Target, an antibiotic biosynthesis monooxygenase from an Acidimicrobiaceae bacterium: MQLIYFETVRDSHDNDDLHATAVADMRVLAEETDGFVQWRDRDEGLTYWGVVIFENEEAAVRWSTHPDHARIHNLAEGGLYASIRTIAFDSVRDKSYRDGA

Starting antibody Fv, with heavy (HC) and light (LC) chain variable domains: VH: QVQLVQSGAEVKKPGSSVKVSCKASGGTFNKHLDGWVRQAPGQGLEWVGSVIRAYGITNYARKFQGRVTITADKSSNIAYMELTSLRFEDTAVYYCARAYFVPIRESSRYRYRGMDVWGQGTTVTVSS VL: QSALTQPPSASGSPGQSVTISCTGTYNGVRFFRFASWYQQHAGKVPKLMIFEVSERPSGVPDRFSGSKSGNTASLTVSGLQAEDEADYYCSSILSLLSPIVFGGGTKLTVL

A model of the two together, with the target as the first chain:
């Protein structure tokens, strides 16, 4: 699996609605990409962060290189963010536990 | 109960420009997208472009890129579509239409209702 | 240029059901989450019949239903009536900041 961590920081609340729309559009694009696994995010006021998980690097690259990924990013970025950070991770172990029924 | 009223029919020469207006009345508080859709005689519906006036963000169909400008007046409920360098094949009925969207609370998602309000259409005829 | 493919025509007798398909992708991803269907009678403005795949606006009869499977959205008109004779267009967006796409339209004839 590949996990992409993303974080944005804004200087003010002036563009809250545009930011929310851009994030929602990015999430739709991810969810409609073959190999999508999960999206989790957190809104901490002017700091917004999250993770998106894909089955493999090919799926993650399909999302990150999609023309609409760049379009959404560029429409949202005109002075909107003080900083943007992304980090890609490959899974080393994948274990889960569920109580017996 | 939003109504969209468009400007009247236009007859234009090739190479000229046309600017169609779309005035909304009876509006609601919902977030919306104002779209422009045309229909040439005997043909289907074709998206030209749209604007989200709250953000000042426009989007244009590739075939119209460089010839179309879509704007919305900040102080009024009027949107405009201007198409330049008119060709005979630009002869069509041009509709404005409005789509509402609503963010889903505590989620990075939204509802999208499609274009549920349409103007009456503006016939643009390009002839020499 | 439509990226969405619809049959150019469909027909049925009164009381029957007719299904109109709409097939396509947008730059290699599925995009029918926001599929919509529009009805247009001759000389009239389009009317929204279905949004978000299967939701009906107020005033649209429940004999109009929508669904999707894979890269296909479908409109089903059950209990076909004479007034259902019209052109039907599918439409979708990937997302709010993305282009809006229309299908080529399907002429529905009631026999």

The site was a largely helical, acidic surface spanning Asp16 to Asp34 and His66 to Leu75, with Asp41 on a nearby strand. Binder residues are marked HC or LC and numbered sequentially along each chain; unmarked residues belong to the target. All structures and binding outcomes here were computed, and none came from an assay. Each step was compared with the baseline, the best design up to that point.

The first step combined HC p.Leu33Ser, at a CDR-H1 position without steady target contact, and LC p.Leu97Phe in CDR-L3, where leucine lay against Thr21, Asp25 and Leu75. The design ranked lower. It yielded no reliable pose, so contacts could not explain the result.

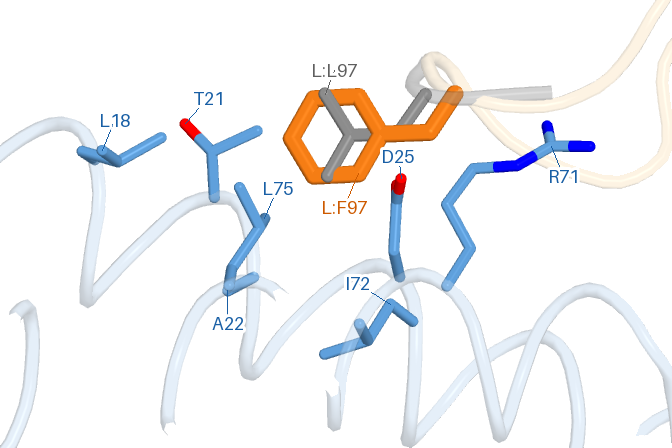
LC p.Leu97Phe near Thr21, Asp25 and Leu75, with the old side chain gray, the new one orange and target residues blue. Here and below, any dashes link polar atoms that lie close in one sampled model; a bond that most other predictions lack is treated as absent in the text.

LC p.Arg30Lys changed a CDR-L1 arginine that formed salt bridges with Glu32 and Asp34 and hydrogen bonds to the backbone of Glu31 and Glu32. The variant was a poorer predicted binder. Its placement was uncertain, but lysine kept the charge, suggesting that arginine's broader hydrogen-bonding group mattered.

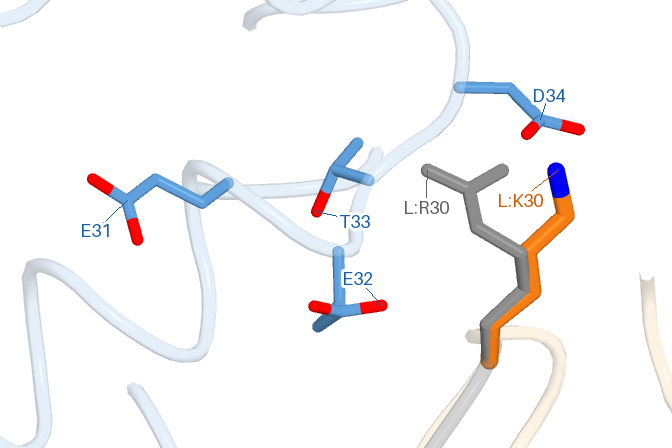
LC p.Arg30Lys beside Glu31, Glu32 and Asp34.

The next step paired LC p.Phe31Pro with LC p.Ser95Leu. The phenylalanine had no steady target contact, and the serine touched only Asp25. This design ranked far higher and became the baseline. LC Leu95 reached Asp25, Val28, Leu29 and Asp68, plausibly filling a partly hydrophobic space between helices. LC Pro31 stayed off the target but may have stiffened CDR-L1; their contributions were not separated.

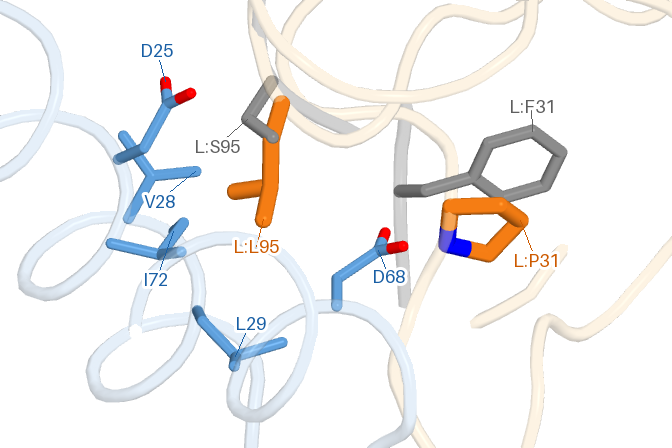
LC p.Ser95Leu and LC p.Phe31Pro, with Asp25, Val28, Leu29 and Asp68.

HC p.Tyr55His came with LC p.Leu97Tyr. The CDR-H2 tyrosine had rested on Asp17, Leu18 and Thr21, hydrogen bonding to Thr21 and the Asp17 backbone. The leucine touched Thr21 and bonded to Asp25 through its backbone. The pair was predicted to bind worse. LC Tyr97 added a Thr21 hydrogen bond and reached Leu75, but HC His55 retained only Leu18, so reduced coverage of that helix was a possible cause.

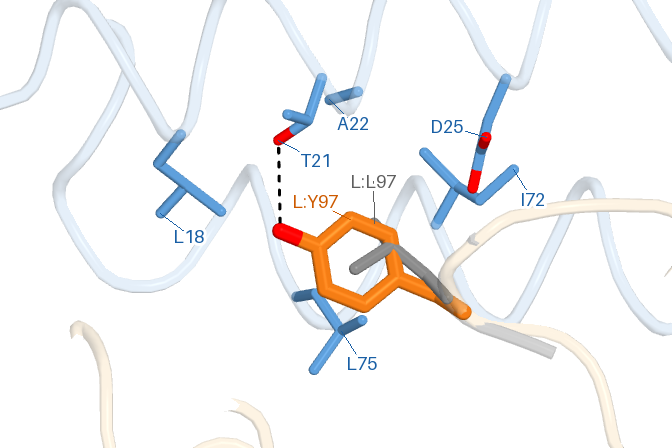
LC p.Leu97Tyr among Thr21, Asp25 and Leu75.

HC p.Tyr55Phe removed the hydroxyl from the same tyrosine, while LC p.Ser98Thr replaced a serine hydrogen bonded to Asp68. Together they were expected to reduce affinity. HC Phe55 kept its packing without the hydrogen bonds, and LC Thr98 leaned on Asp68 and Arg71 without the serine's bond. LC Tyr26 also lost Asp68. Either mutation could have been responsible.

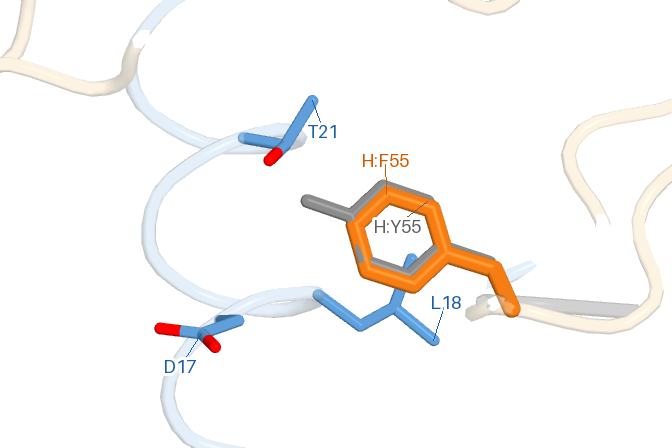
HC p.Tyr55Phe against Asp17, Leu18 and Thr21.

LC p.Leu97Phe was then tried alone, replacing the leucine that touched Thr21. The result was a better predicted binder and was carried forward. The ring kept the backbone bond to Asp25 and contacted Leu18, Thr21, Ala22, Ile72 and Leu75, apparently filling a hydrophobic pocket more fully. This cast suspicion on HC p.Leu33Ser in the first step, although the baseline had since changed.

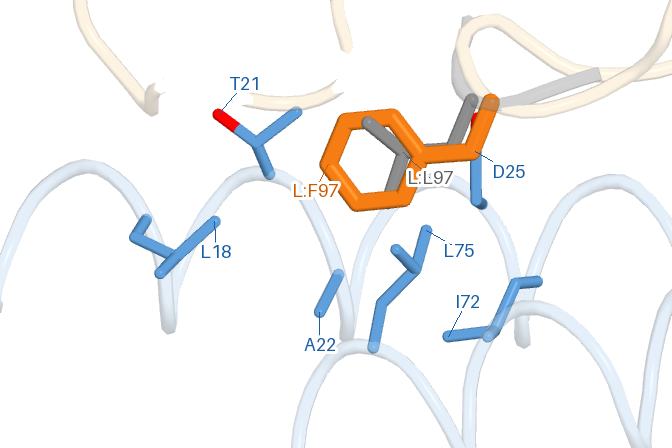
LC p.Leu97Phe among Leu18, Thr21, Ala22, Ile72 and Leu75.

HC p.Val102Asp and HC p.Pro103Leu altered two CDR-H3 residues that made no lasting contact with the target. The design was predicted to bind better, and both mutations joined the baseline. HC Leu103 settled on Asp17 and Thr21, HC Arg105 gained packing on Asp17, and HC Asp102 remained off the target. Added coverage or a reshaped loop may have helped.

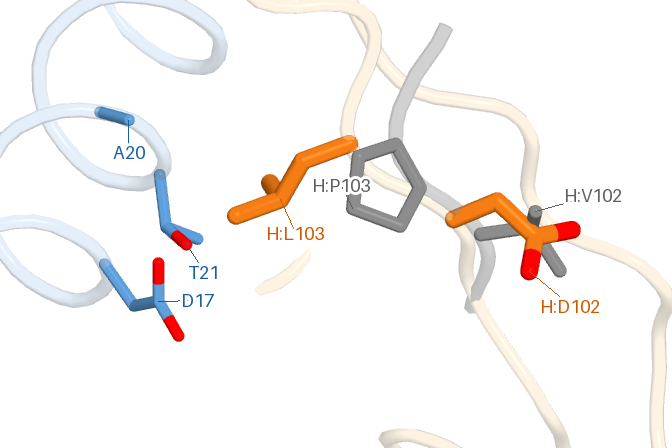
HC p.Pro103Leu and HC p.Val102Asp, with Asp17, Ala20 and Thr21.

LC p.Leu95Gln put a polar side chain where leucine contacted Asp25, Val28, Leu29 and Asp68. It ranked lower. Glutamine kept Asp25 and bonded to the Asp68 backbone but lost Val28 and Leu29. As with the original serine, missing those hydrophobic residues seemed costly.

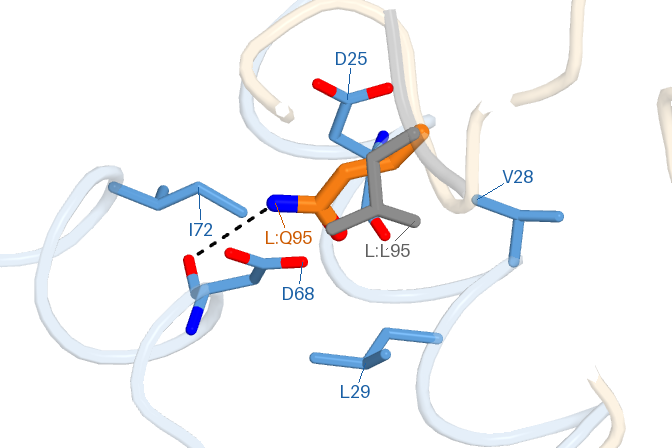
LC p.Leu95Gln near Asp25, Val28, Leu29 and Asp68.

The following step joined LC p.Val29Thr, where valine touched Glu32 and His66, with LC p.Ser98Ile, at the serine bonded to Asp68. Predicted binding was worse. LC Thr29 lost His66, LC Ile98 merely packed against Asp68, and LC Tyr26 and LC Gly28 lost hydrogen bonds to Asp34. Both the CDR-L1 shift and the missing serine bond were plausible costs.

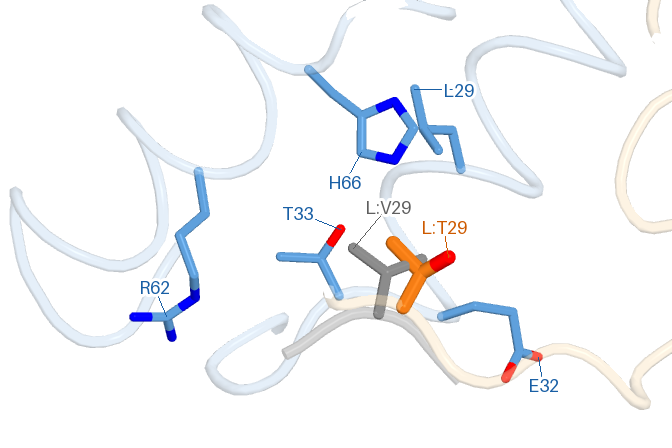
LC p.Val29Thr near Glu32 and His66.

LC p.Leu96Arg replaced a residue whose only steady contact was a backbone hydrogen bond to Asp25. The mutation was expected to reduce affinity sharply. Arginine gained an Asp25 salt bridge and a Thr21 hydrogen bond, but the backbone bond disappeared, and HC Lys31 and HC Tyr55 lost contacts with Asp17. The new interactions apparently came at the expense of the wider fit.

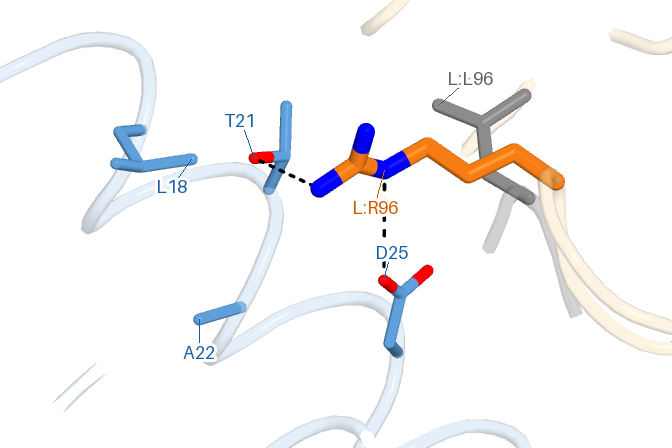
LC p.Leu96Arg beside Thr21 and Asp25.

HC p.Tyr55Leu, at the tyrosine covering Asp17, Leu18 and Thr21, accompanied LC p.Asn27Asp, where asparagine only grazed Arg62. The design ranked about the same, and the baseline stayed. HC Leu55 covered all three residues without hydrogen bonds, while LC Asp27 remained peripheral. Unless the mutations offset each other, the tyrosine's bonds were dispensable, which would point toward LC Thr98 in the earlier pairing with HC Phe55.

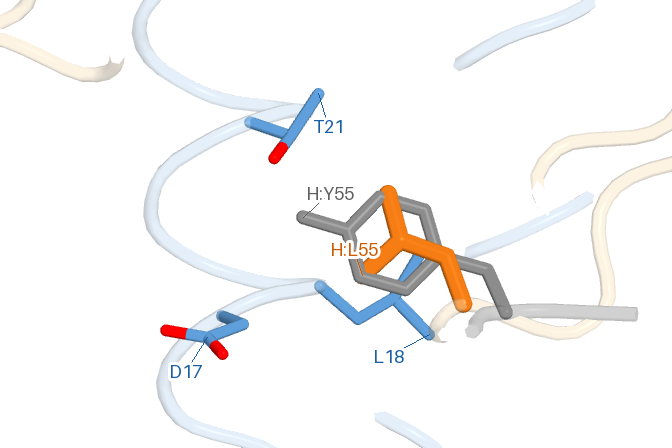
HC p.Tyr55Leu against Asp17, Leu18 and Thr21.

LC p.Arg33Phe exchanged an arginine that lay on Val28 and Glu32 and formed salt bridges with Glu31 and Glu32. The variant was a much poorer predicted binder. Phenylalanine preserved the packing but could not pair with either carboxylate, the likely reason for the drop. LC Phe34 also slipped off Val28.

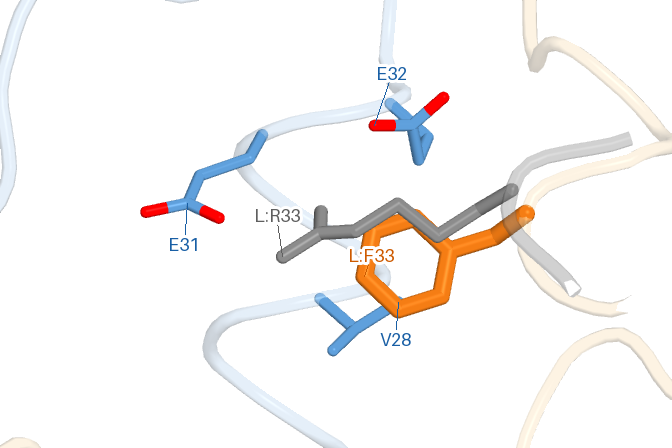
LC p.Arg33Phe with Val28, Glu31 and Glu32.

LC p.Leu96Lys and LC p.Ser98Trp changed the residues hydrogen bonded to Asp25 and Asp68, respectively. The combination ranked far lower. With no dependable pose, the cause remained unclear, although the added charge or bulk may have disturbed CDR-L3.

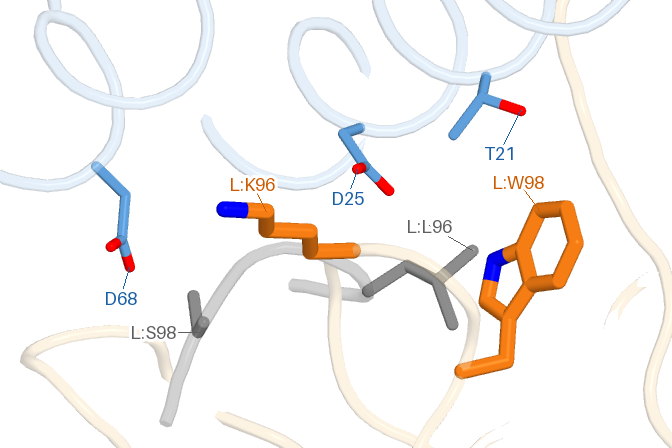
LC p.Leu96Lys and LC p.Ser98Trp, with Thr21, Asp25 and Asp68.

HC p.Leu103Tyr and LC p.Leu96Tyr replaced one leucine resting on Asp17 and Thr21 and another bonded through its backbone to Asp25. This design was predicted to bind worse. HC Tyr103 lay along Ala20, Thr21 and Ala24, while LC Tyr96 kept the backbone bond and touched Thr21. HC Lys31 lost its Asp17 salt bridge and HC Tyr55 its bond to the Asp17 backbone, suggesting that one or both rings displaced the heavy chain.

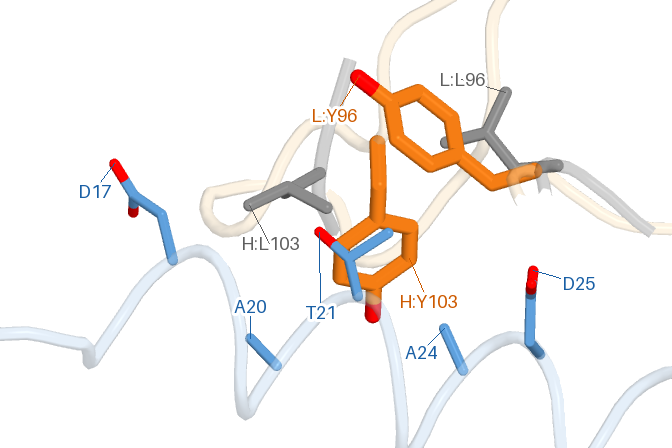
HC p.Leu103Tyr and LC p.Leu96Tyr along Asp17, Ala20, Thr21, Ala24 and Asp25.

LC p.Phe34Leu, where the ring contacted Val28, was combined with LC p.Leu96Gln, at the backbone link to Asp25. A large reduction in affinity was expected. LC Leu34 no longer reached the target. LC Gln96 added contacts with Thr21 and Asp25, yet HC Lys31 and HC Tyr55 again lost interactions with Asp17. Weakening at either Val28 or Asp17 could have contributed.

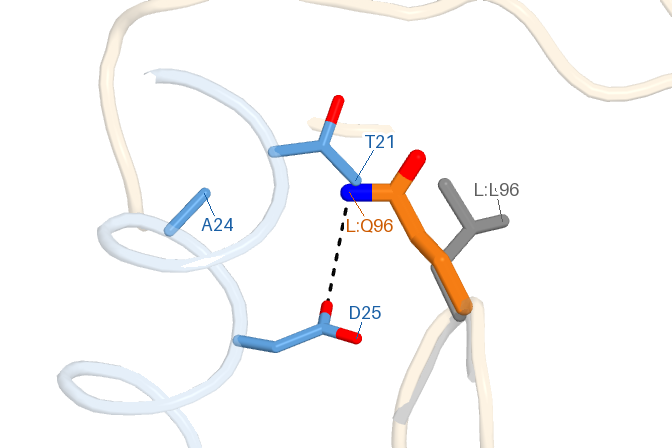
LC p.Leu96Gln near Thr21, Ala24 and Asp25.

The best design carried HC p.Val102Asp, HC p.Pro103Leu, LC p.Phe31Pro, LC p.Ser95Leu and LC p.Leu97Phe. It ranked far higher than the start, with a confidently modelled interface.

Its sequence: VH: QVQLVQSGAEVKKPGSSVKVSCKASGGTFNKHLDGWVRQAPGQGLEWVGSVIRAYGITNYARKFQGRVTITADKSSNIAYMELTSLRFEDTAVYYCARAYFDLIRESSRYRYRGMDVWGQGTTVTVSS VL: QSALTQPPSASGSPGQSVTISCTGTYNGVRPFRFASWYQQHAGKVPKLMIFEVSERPSGVPDRFSGSKSGNTASLTVSGLQAEDEADYYCSSILLLFSPIVFGGGTKLTVL

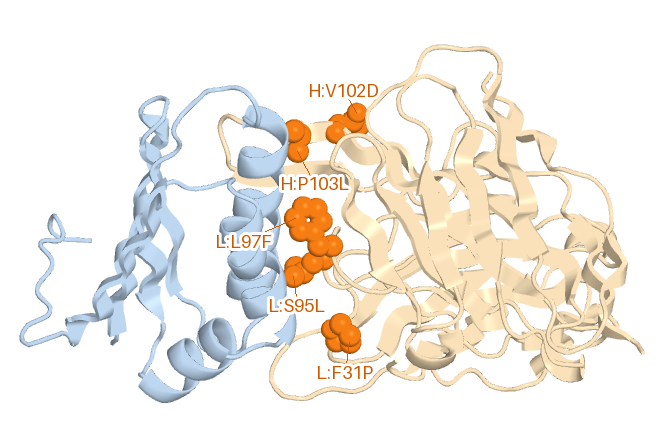
The whole final complex, with the target pale blue, the binder pale orange and side chains that differ from the start as orange spheres.

Overall, the predictions favored hydrophobic filling by CDR-L3, with LC Leu95 against Val28 and Leu29 and LC Phe97 among Leu18, Ala22 and Leu75. They also favored LC Arg30 and LC Arg33 facing the acidic patch of Glu31, Glu32 and Asp34. Around Asp17 and Thr21, the preferred arrangement included salt bridges from HC Lys31 and HC Arg105 and packing from HC Leu103 and HC Tyr55, where leucine also seemed tolerated. Paired mutations gave weaker support for keeping LC Phe34 on Val28 and the small LC Ser98 bonded to Asp68.

The changes to avoid were polar residues at LC position 95, loss of either CDR-L1 arginine, and replacement of LC Leu96. Every design altered at that leucine ranked lower, though only arginine was tested alone. Even on this acidic surface, a new salt bridge did not improve predicted binding when established contacts were lost along with it.